# A nanobody against YloU: reading an interface one change at a time

Target, the alkaline shock family protein YloU from Pseudonocardia (possibly one domain of it): MPDVPDRAADVAAAVLAHPDIARLDGGPFGTVASYRPGRRRLLGVRIGAGDEPVELAVVVRLGTPLPQLAEELGAVVRGVLGPVPVEVTFSDVVSAPGPAAARPGGDRPDP

Starting nanobody: QVQLVESGGGLVQAGGSLRLSCAASGSSFSILLMGWYRQAPGKQREVVATSTSGGTINYADSVKGRFTISRDNDKNTVDLQMNNLKPEDTADYYCRASVDPDDEAYTAYWGQGTQVTVSS

Predicted complex (target, then binder):
């Protein structure tokens, strides 16, 4: 039987498809989450009621300027959900092993 | 921890085909997203194709109609059938999986990559 669309999982998948995303998390207070009956909770995406912003909480790799990445993630969310406000929390920034922007390999620094 | 092992890369003439395979292994885990990404020299890594556990598939516009992603949830594998290859498809191809091993926080893991070279 066709299932009811899982919009939070659709958003999470679209966000995770972005190569600069290292992981989803619940944000600094653990509150950015979606609860679906019969499923494990989904951290990192919260779709509010009505016109409330969609909340994202992500850990990202170092490289892309955060304001630019926030705009890109907002566009990703709106590609799935339509015109909604999006609030992005960057819970942490990590250096690797995510994909590098156009920076060549040079992962063997010497002092 | 999750390990991804890619295979199937190589040298092929334009118009030819290759099939890339990727298997995810490790502790018990659930996978939301698996996919293939590529990076040509001097360019940013880009998405090629993704498949969700719920069966949603997305392709980059440049590969639609030529590439087919398939996923086996029982084996935790994702394959990319690449047909009608063009020189601009030349790149390192990377498998990526978004996995929630124990803590409900999906994390992206990358393979080591496999080179595809398409000669004219």
């Amino acid at each position: 039987m066709p299932d009811v669309p899982d919009r939070a999982a659709d958003v999470a998948a679209a966000v995770l498809a972005h190569p600069d995303i290292a992981r989803l998390d619940g944000g600094p207070f653990g509150t950015v989450a979606s609860y679906r009956p019969g499923r494990r909770r989904l951290l990192g995406v919260r779709i509010g009621a009505g016109d409330e912003p969609v909340e994202l909480a992500v850990v990202v790799r170092l490289g892309t300027p955060l304001p630019q990445l926030a705009e890109e993630l907002g566009a990703v969310v709106r590609g799935v959900l339509g015109p909604v406000p999006v609030e992005v929390t960057f819970s942490d920034v990590v250096s690797a092993p995510g994909p590098a922007a156009a920076r060549p390999g040079g992962d063997r620094p010497d002092p | 921890q999750v390990q991804l092992v890619e295979s199937g890369g190589g040298l092929v003439q334009a118009g030819g085909s290759l099939r890339l395979s990727c298997a995810a292994s490790g502790s018990s885990f659930s996978i939301l997203l698996m996919g293939w990404y590529r990076q040509a020299p001097g360019k940013q890594r880009e998405v090629v194709a993704t498949s969700t556990s719920g069966g949603t598939i997305n392709y980059a516009d440049s590969v639609k109609g030529r590439f087919t992603i398939s996923r086996d949830n029982d084996k935790n594998t994702v394959d990319l059938q690449m047909n009608n290859l063009k020189p601009e498809d030349t790149a390192d191809y990377y498998c990526r999986a978004s996995v929630d091993p124990d803590d409900e926080a999906y994390t992206a893991y990358w393979g080591q990559g496999t080179q595809v070279t398409v000669s004219s």

The site comprised a target helix bearing Ala13, Leu16 and Ala17, a short strand from Ala22 to Leu24, and loops around Pro19 and Arg40. The nanobody met it with CDR1, CDR3 and part of its framework. Numbering runs sequentially along each chain, with no antibody scheme.

All structures and binding outcomes here were predicted from models, and none was measured. Each design altered the parent, meaning the best nanobody so far.

## The target's helix and neighbouring strand

The first change was Tyr106Asp in CDR3. The tyrosine lay against target Leu16 and Leu42, and its backbone hydrogen-bonded to that of target Leu24. Adding this change was predicted to make binding much weaker. No reliable pose emerged, probably because a short, charged side chain suited those leucines poorly.

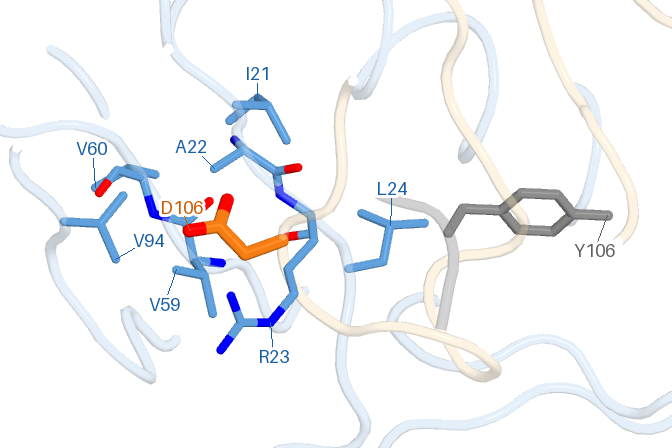
Tyr106Asp on the parent's pose near target Ala22, Arg23 and Leu24, with the old side chain gray, the new one orange and target residues blue. Throughout, dashed lines are the polar contacts of just the one model drawn; the description keeps to bonds found in a majority of the models.

Thr50Trp replaced a CDR2 residue that only grazed target Ala17. The models made the parent the better binder by far. Trp50 did rest on Ala17, but CDR1 lost its packing against target Ala12, Ala13 and Leu16. Despite added CDR3 contacts, the bulky ring seemed to have pried CDR1 off the helix.

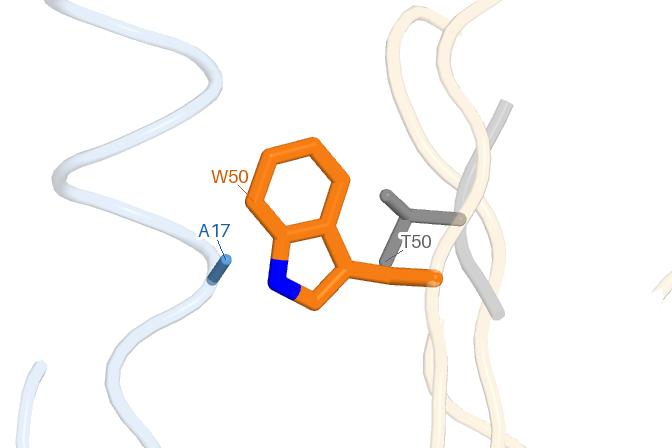
Thr50Trp beside target Ala17.

Leu33Thr and Glu104Gly came together. The leucine covered target Leu16 and Ala17, while the glutamate touched target Arg40 and formed a salt bridge with Arg41. The pair was a large predicted setback for binding and gave no dependable pose. Lost hydrophobic cover was a plausible cause, though the two effects could not be separated.

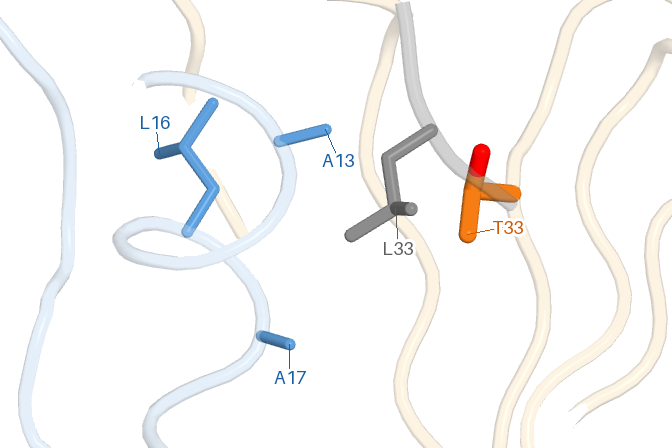
Leu33Thr with target Ala13, Leu16 and Ala17.

Arg96Asp altered a CDR3 side chain that hydrogen-bonded to the backbone of target Leu16, His18 and Ile21. Binding was expected to become much weaker, and the complex could not be placed with confidence. Arginine can donate hydrogen bonds to several carbonyls at a helix end, whereas aspartate would likely repel them.

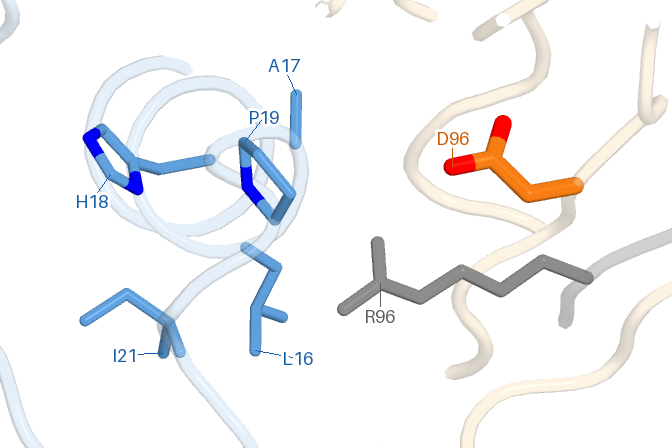
Arg96Asp with target Leu16, His18 and Ile21.

Thr52Ser removed a methyl group from a CDR2 residue in faint contact with target Ala13. The parent remained far ahead in predicted binding, and the new design had no trustworthy pose. So light a contact did not explain the loss, although threonine's branched shape may have supported CDR2.

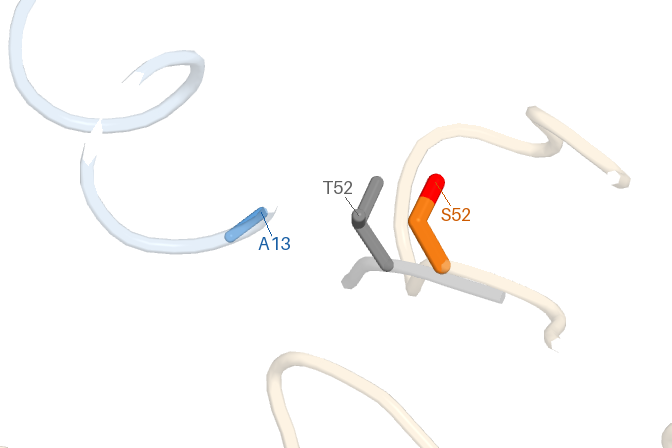
Thr52Ser beside target Ala13.

## CDR3 and the surfaces around it

Asp103Gln changed a residue that brushed target Arg40 and Leu43. In the models it was about neutral for binding, and the parent was retained. The glutamine still brushed Arg40, suggesting that the negative charge had contributed little.

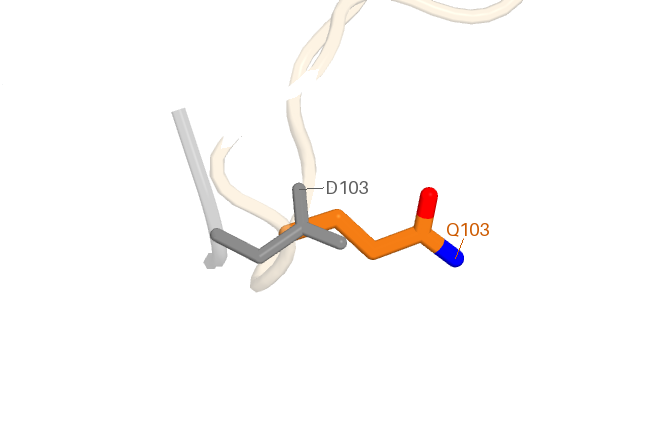
Asp103Gln with the parent laid onto the new pose and no target residue near enough to draw.

Next door, Asp102Trp replaced another residue at the fringe of target Arg40. This change was predicted to weaken binding greatly and left the pose uncertain. The contacts offered no explanation, but the aspartate may have helped shape the CDR3 turn.

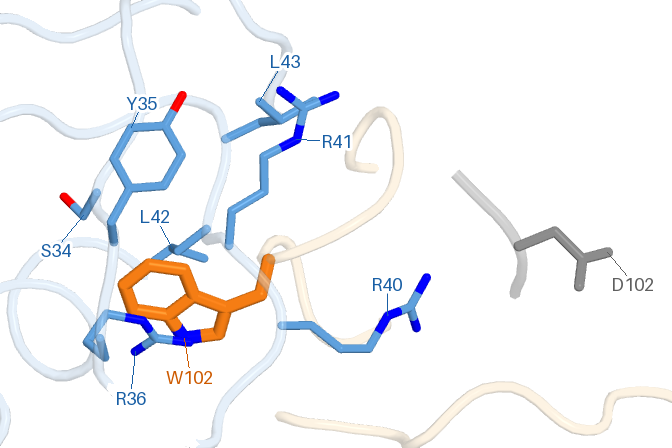
Asp102Trp on the parent's pose near target Tyr35, Arg36 and Arg40.

Thr50Trp returned alongside Tyr106Trp, altering both the light contact with target Ala17 and the ring on target Leu16 and Leu42. The parent was again the better predicted binder, though by less than against Thr50Trp alone. Trp50 packed on Ala17, and CDR1 again lost helix contacts. Trp106 kept the backbone bond and spread across target Ala12, Leu16, Leu24 and Leu42, perhaps offsetting part of the cost.

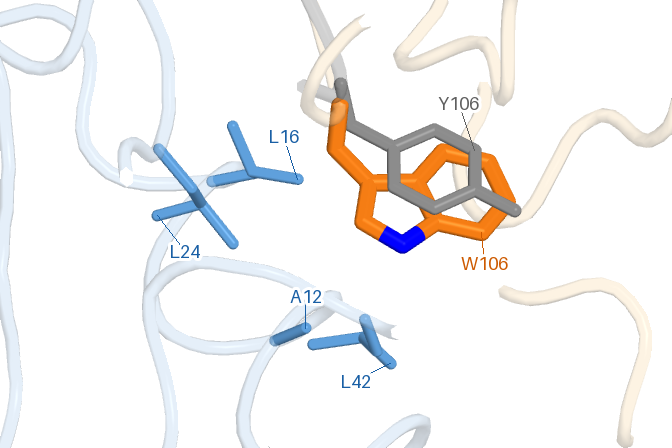
Tyr106Trp among target Ala12, Leu16, Leu24 and Leu42.

Asp103Gly removed the side chain that skimmed target Arg40 and Leu43. It was a predicted improvement for binding, and this design became the parent. The pose shifted, Gly103 stayed marginally near Arg40, and nanobody Asp100 lost its salt bridge to that arginine. The contacts did not account for the gain; the loop may simply have settled more comfortably.

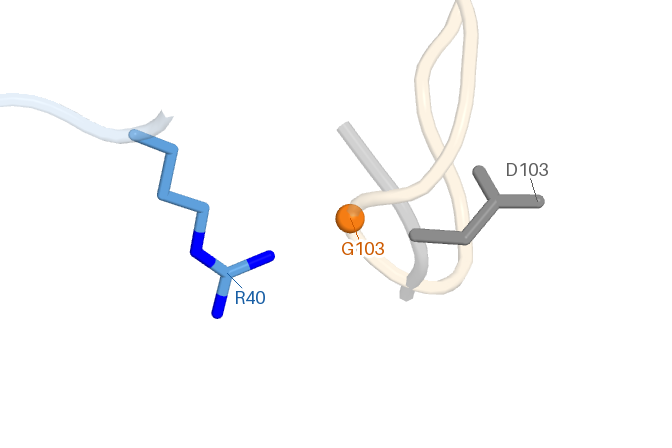
Asp103Gly near target Arg40, with the earlier nanobody laid onto the new pose.

Asp102Gly with Gly103Asp swapped two neighbours, both at the edge of target Arg40. The swap was expected to make binding much weaker. Neither new residue held a steady contact, and the shifted nanobody lost CDR1 packing on target Ala12, Ala13 and Ala17. Undoing Asp103Gly probably contributed, as might a second loss of Asp102.

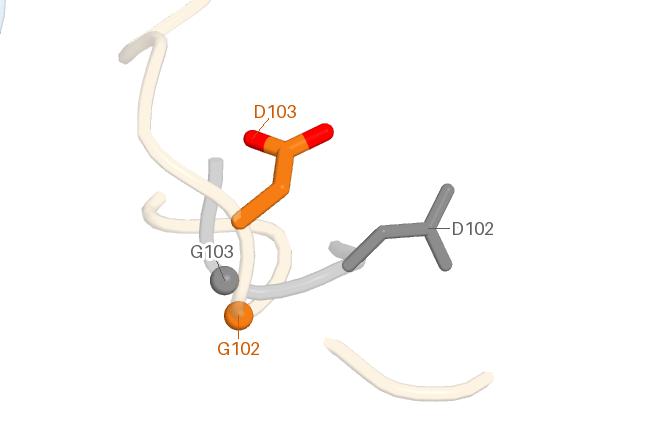
Asp102Gly and Gly103Asp with the parent laid onto the new pose and no target residue near enough to draw.

Thr56Ser and Thr107Ala trimmed two threonines, the first without steady target contact and the second lying on target Arg23. The design roughly matched the parent in predicted binding and was not carried forward. The pose moved, but Ser56 stayed clear and Ala107 still met Arg23, so that contact apparently needed little side chain.

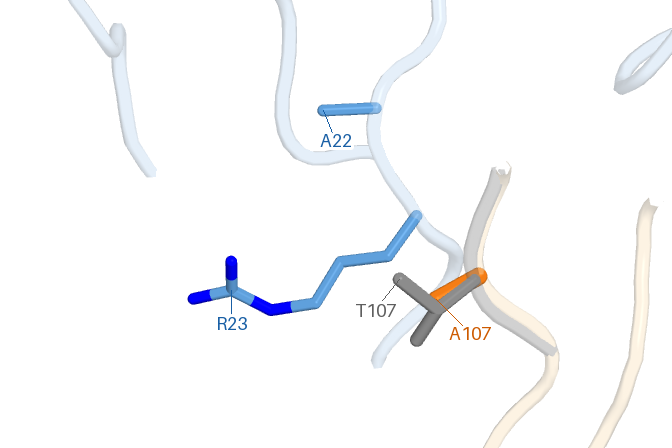
Thr107Ala with target Ala22 and Arg23.

Thr50Lys and Tyr106Leu replaced the threonine near target Ala17 and the ring on target Leu16 and Leu42. Together they were a severe setback for modelled binding, with no credible pose. Either a long, charged residue beside the nonpolar helix face or the loss of the broad ring could have been responsible.

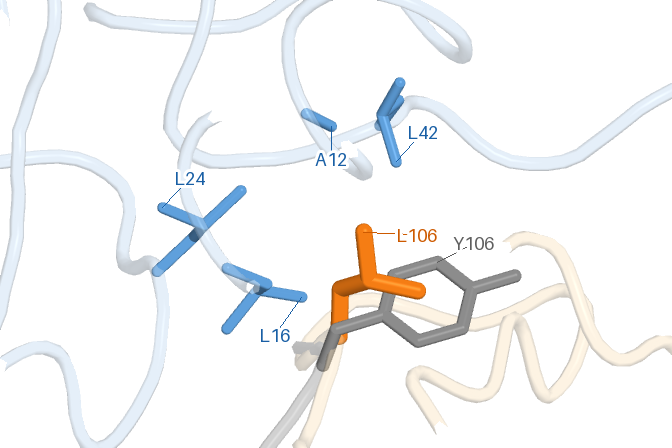
Tyr106Leu among target Ala12, Leu16, Leu24 and Leu42.

Thr52Val was paired with Glu104Gln. In this parent, Thr52 grazed target Ala13 and Glu104 only grazed target Leu43. Predicted binding was little different, so the parent stayed. Val52 packed on Ala13, while Gln104 lightly touched target Arg41 and Leu43. Valine shares the branch that serine lacks, which supported the idea that shape mattered at position 52.

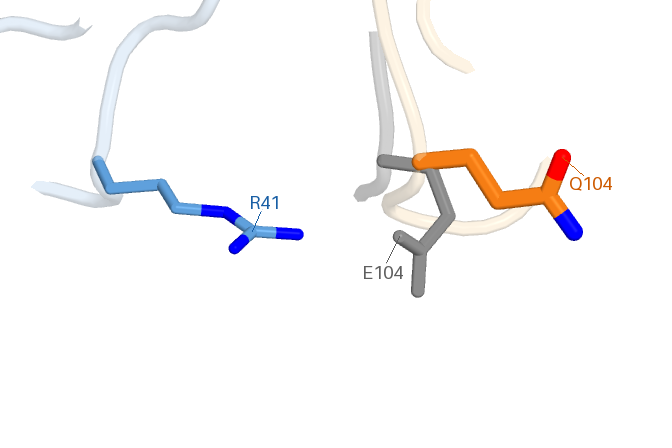
Glu104Gln beside target Arg41.

Gly103Tyr and Glu104Phe put rings where the parent had only glancing contacts with target Arg40 and Leu43. The design was computed to bind about as well as the parent, which was kept. Tyr103 lay on Arg40, the nanobody's Asp100 salt bridge returned, and Phe104 remained peripheral. This loop tip seemed tolerant of bulk, so glycine's flexibility was probably not essential.

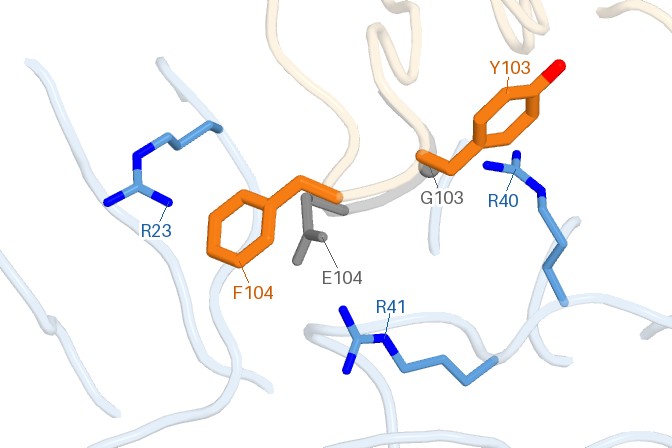
Gly103Tyr and Glu104Phe with target Arg23, Arg40 and Arg41.

## Along the target's backbone and helix face

Arg96Lys and Tyr106Val changed the hydrogen-bond donor to target Leu16, His18 and Ile21 and the ring over target Leu16 and Leu42. The pair was a major predicted setback and produced no convincing pose. Lysine kept the charge without arginine's flat array of donors, and valine offered less surface. Either could have been enough.

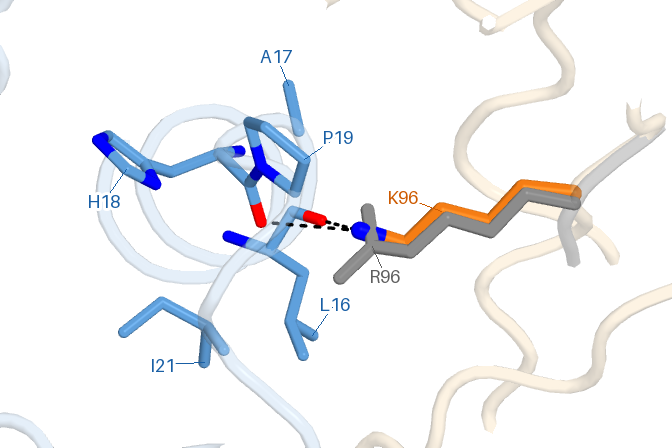
Arg96Lys with target Leu16, His18 and Ile21.

Ala108Asp changed a CDR3 residue whose backbone paired with that of target Ala22. It was expected to make binding weaker. The backbone bond survived, and Asp108 packed on Ala22 and formed a salt bridge with target Arg61. However, Arg61 now also lay close to nanobody Arg96. That repulsion, or crowding beside the strand, may have outweighed the new bridge.

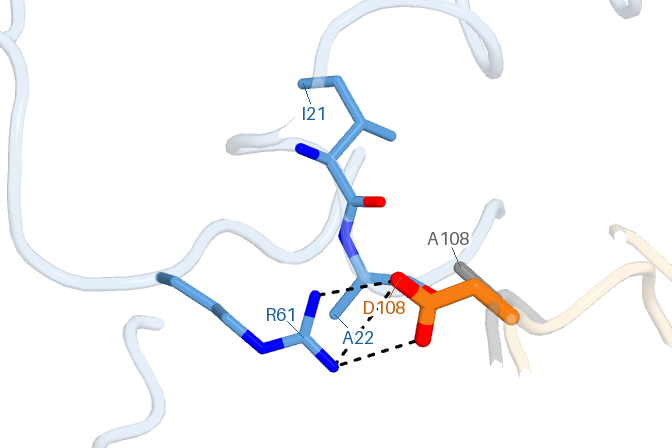
Ala108Asp with target Ile21, Ala22 and Arg61.

Ala108Leu placed a hydrophobic group at the same backbone pairing with target Ala22. The parent was by far the better predicted binder, and the design had no well-defined pose. Taken with the aspartate result, this suggested there was little room for a larger side chain.

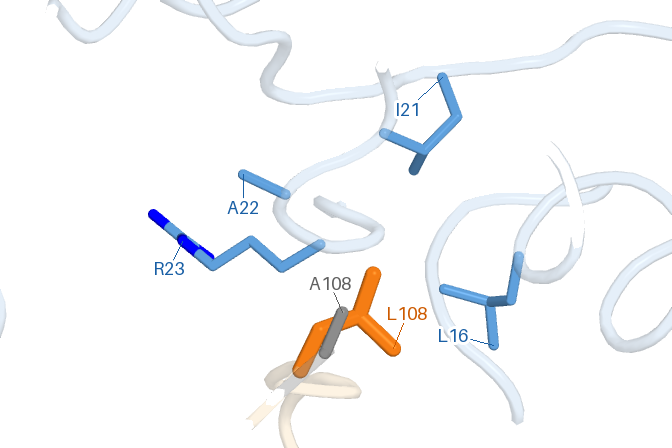
Ala108Leu with target Leu16, Ile21, Ala22 and Arg23.

Gly54Ser and Ser98Ala came together. The CDR2 glycine had no steady target contact, and the CDR3 serine lay on target Leu16. The pair improved predicted binding, and this design became the parent. Ser54 hydrogen-bonded to target Asp10, and Ala98 met Leu16 without a hydroxyl to bury. In the shifted pose, nanobody Thr52 packed on target Ala13, Arg96 added a bond to the backbone of target Ala17, and Asp100 regained its salt bridge. Both changes made chemical sense, but neither was tested alone.

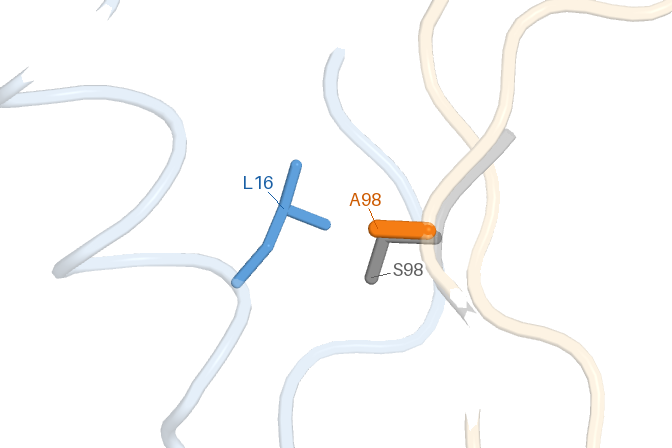
Ser98Ala beside target Leu16.

Tyr106Thr shortened the residue spanning target Leu16 and Leu42. Adding it was predicted to make binding weaker. Thr106 kept Leu16 and the backbone bond to target Leu24 but no longer reached Leu42. As the pose shifted, nanobody Asp100 and Ala105 lost their contacts with target Arg40 and Leu43. The ring had probably helped hold CDR3 against that loop.

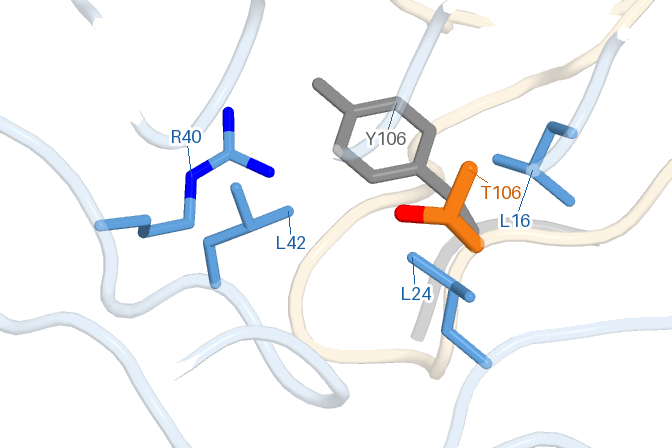
Tyr106Thr with target Leu16, Leu24, Arg40 and Leu42.

## What the target wanted from a binder

The best design carried Gly54Ser, Ser98Ala and Asp103Gly. Its interface was modelled with confidence, and it was predicted to bind far better than the starting nanobody.

Its sequence: QVQLVESGGGLVQAGGSLRLSCAASGSSFSILLMGWYRQAPGKQREVVATSTSSGTINYADSVKGRFTISRDNDKNTVDLQMNNLKPEDTADYYCRAAVDPDGEAYTAYWGQGTQVTVSS

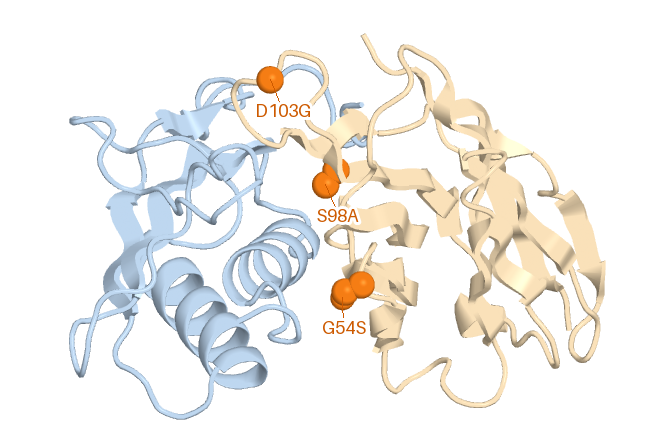
The final complex, with the target pale blue, the nanobody pale orange and side chains that differ from the start as orange spheres.

The predictions favored two CDR3 anchors: arginine at 96, bonding to the target backbone at the helix end, and a broad aromatic at 106, spanning target Leu16 and Leu42. The backbones of nanobody Tyr106 and Ala108 paired with the target strand, and position 108 did best when small.

Against the target helix, the favored design offered nonpolar Leu32, Leu33 and Ala98, compact Thr50, a branched residue at 52, and Ser54 as a donor to target Asp10. Framework Tyr37 and Trp110 covered target Pro19. By the target's arginine-rich loop, nanobody Asp100 paired with Arg40 and Ala105 met Leu43, while positions 103 and 104 tolerated varied side chains.

The predictions argued against bulk at nanobody positions 50 and 108, acidic replacements for either anchor, shrinking Tyr106 or Thr52, and replacing Asp102 despite its faint contact. A new salt bridge or extra packing was no guarantee of better predicted binding when it disturbed the surrounding fit.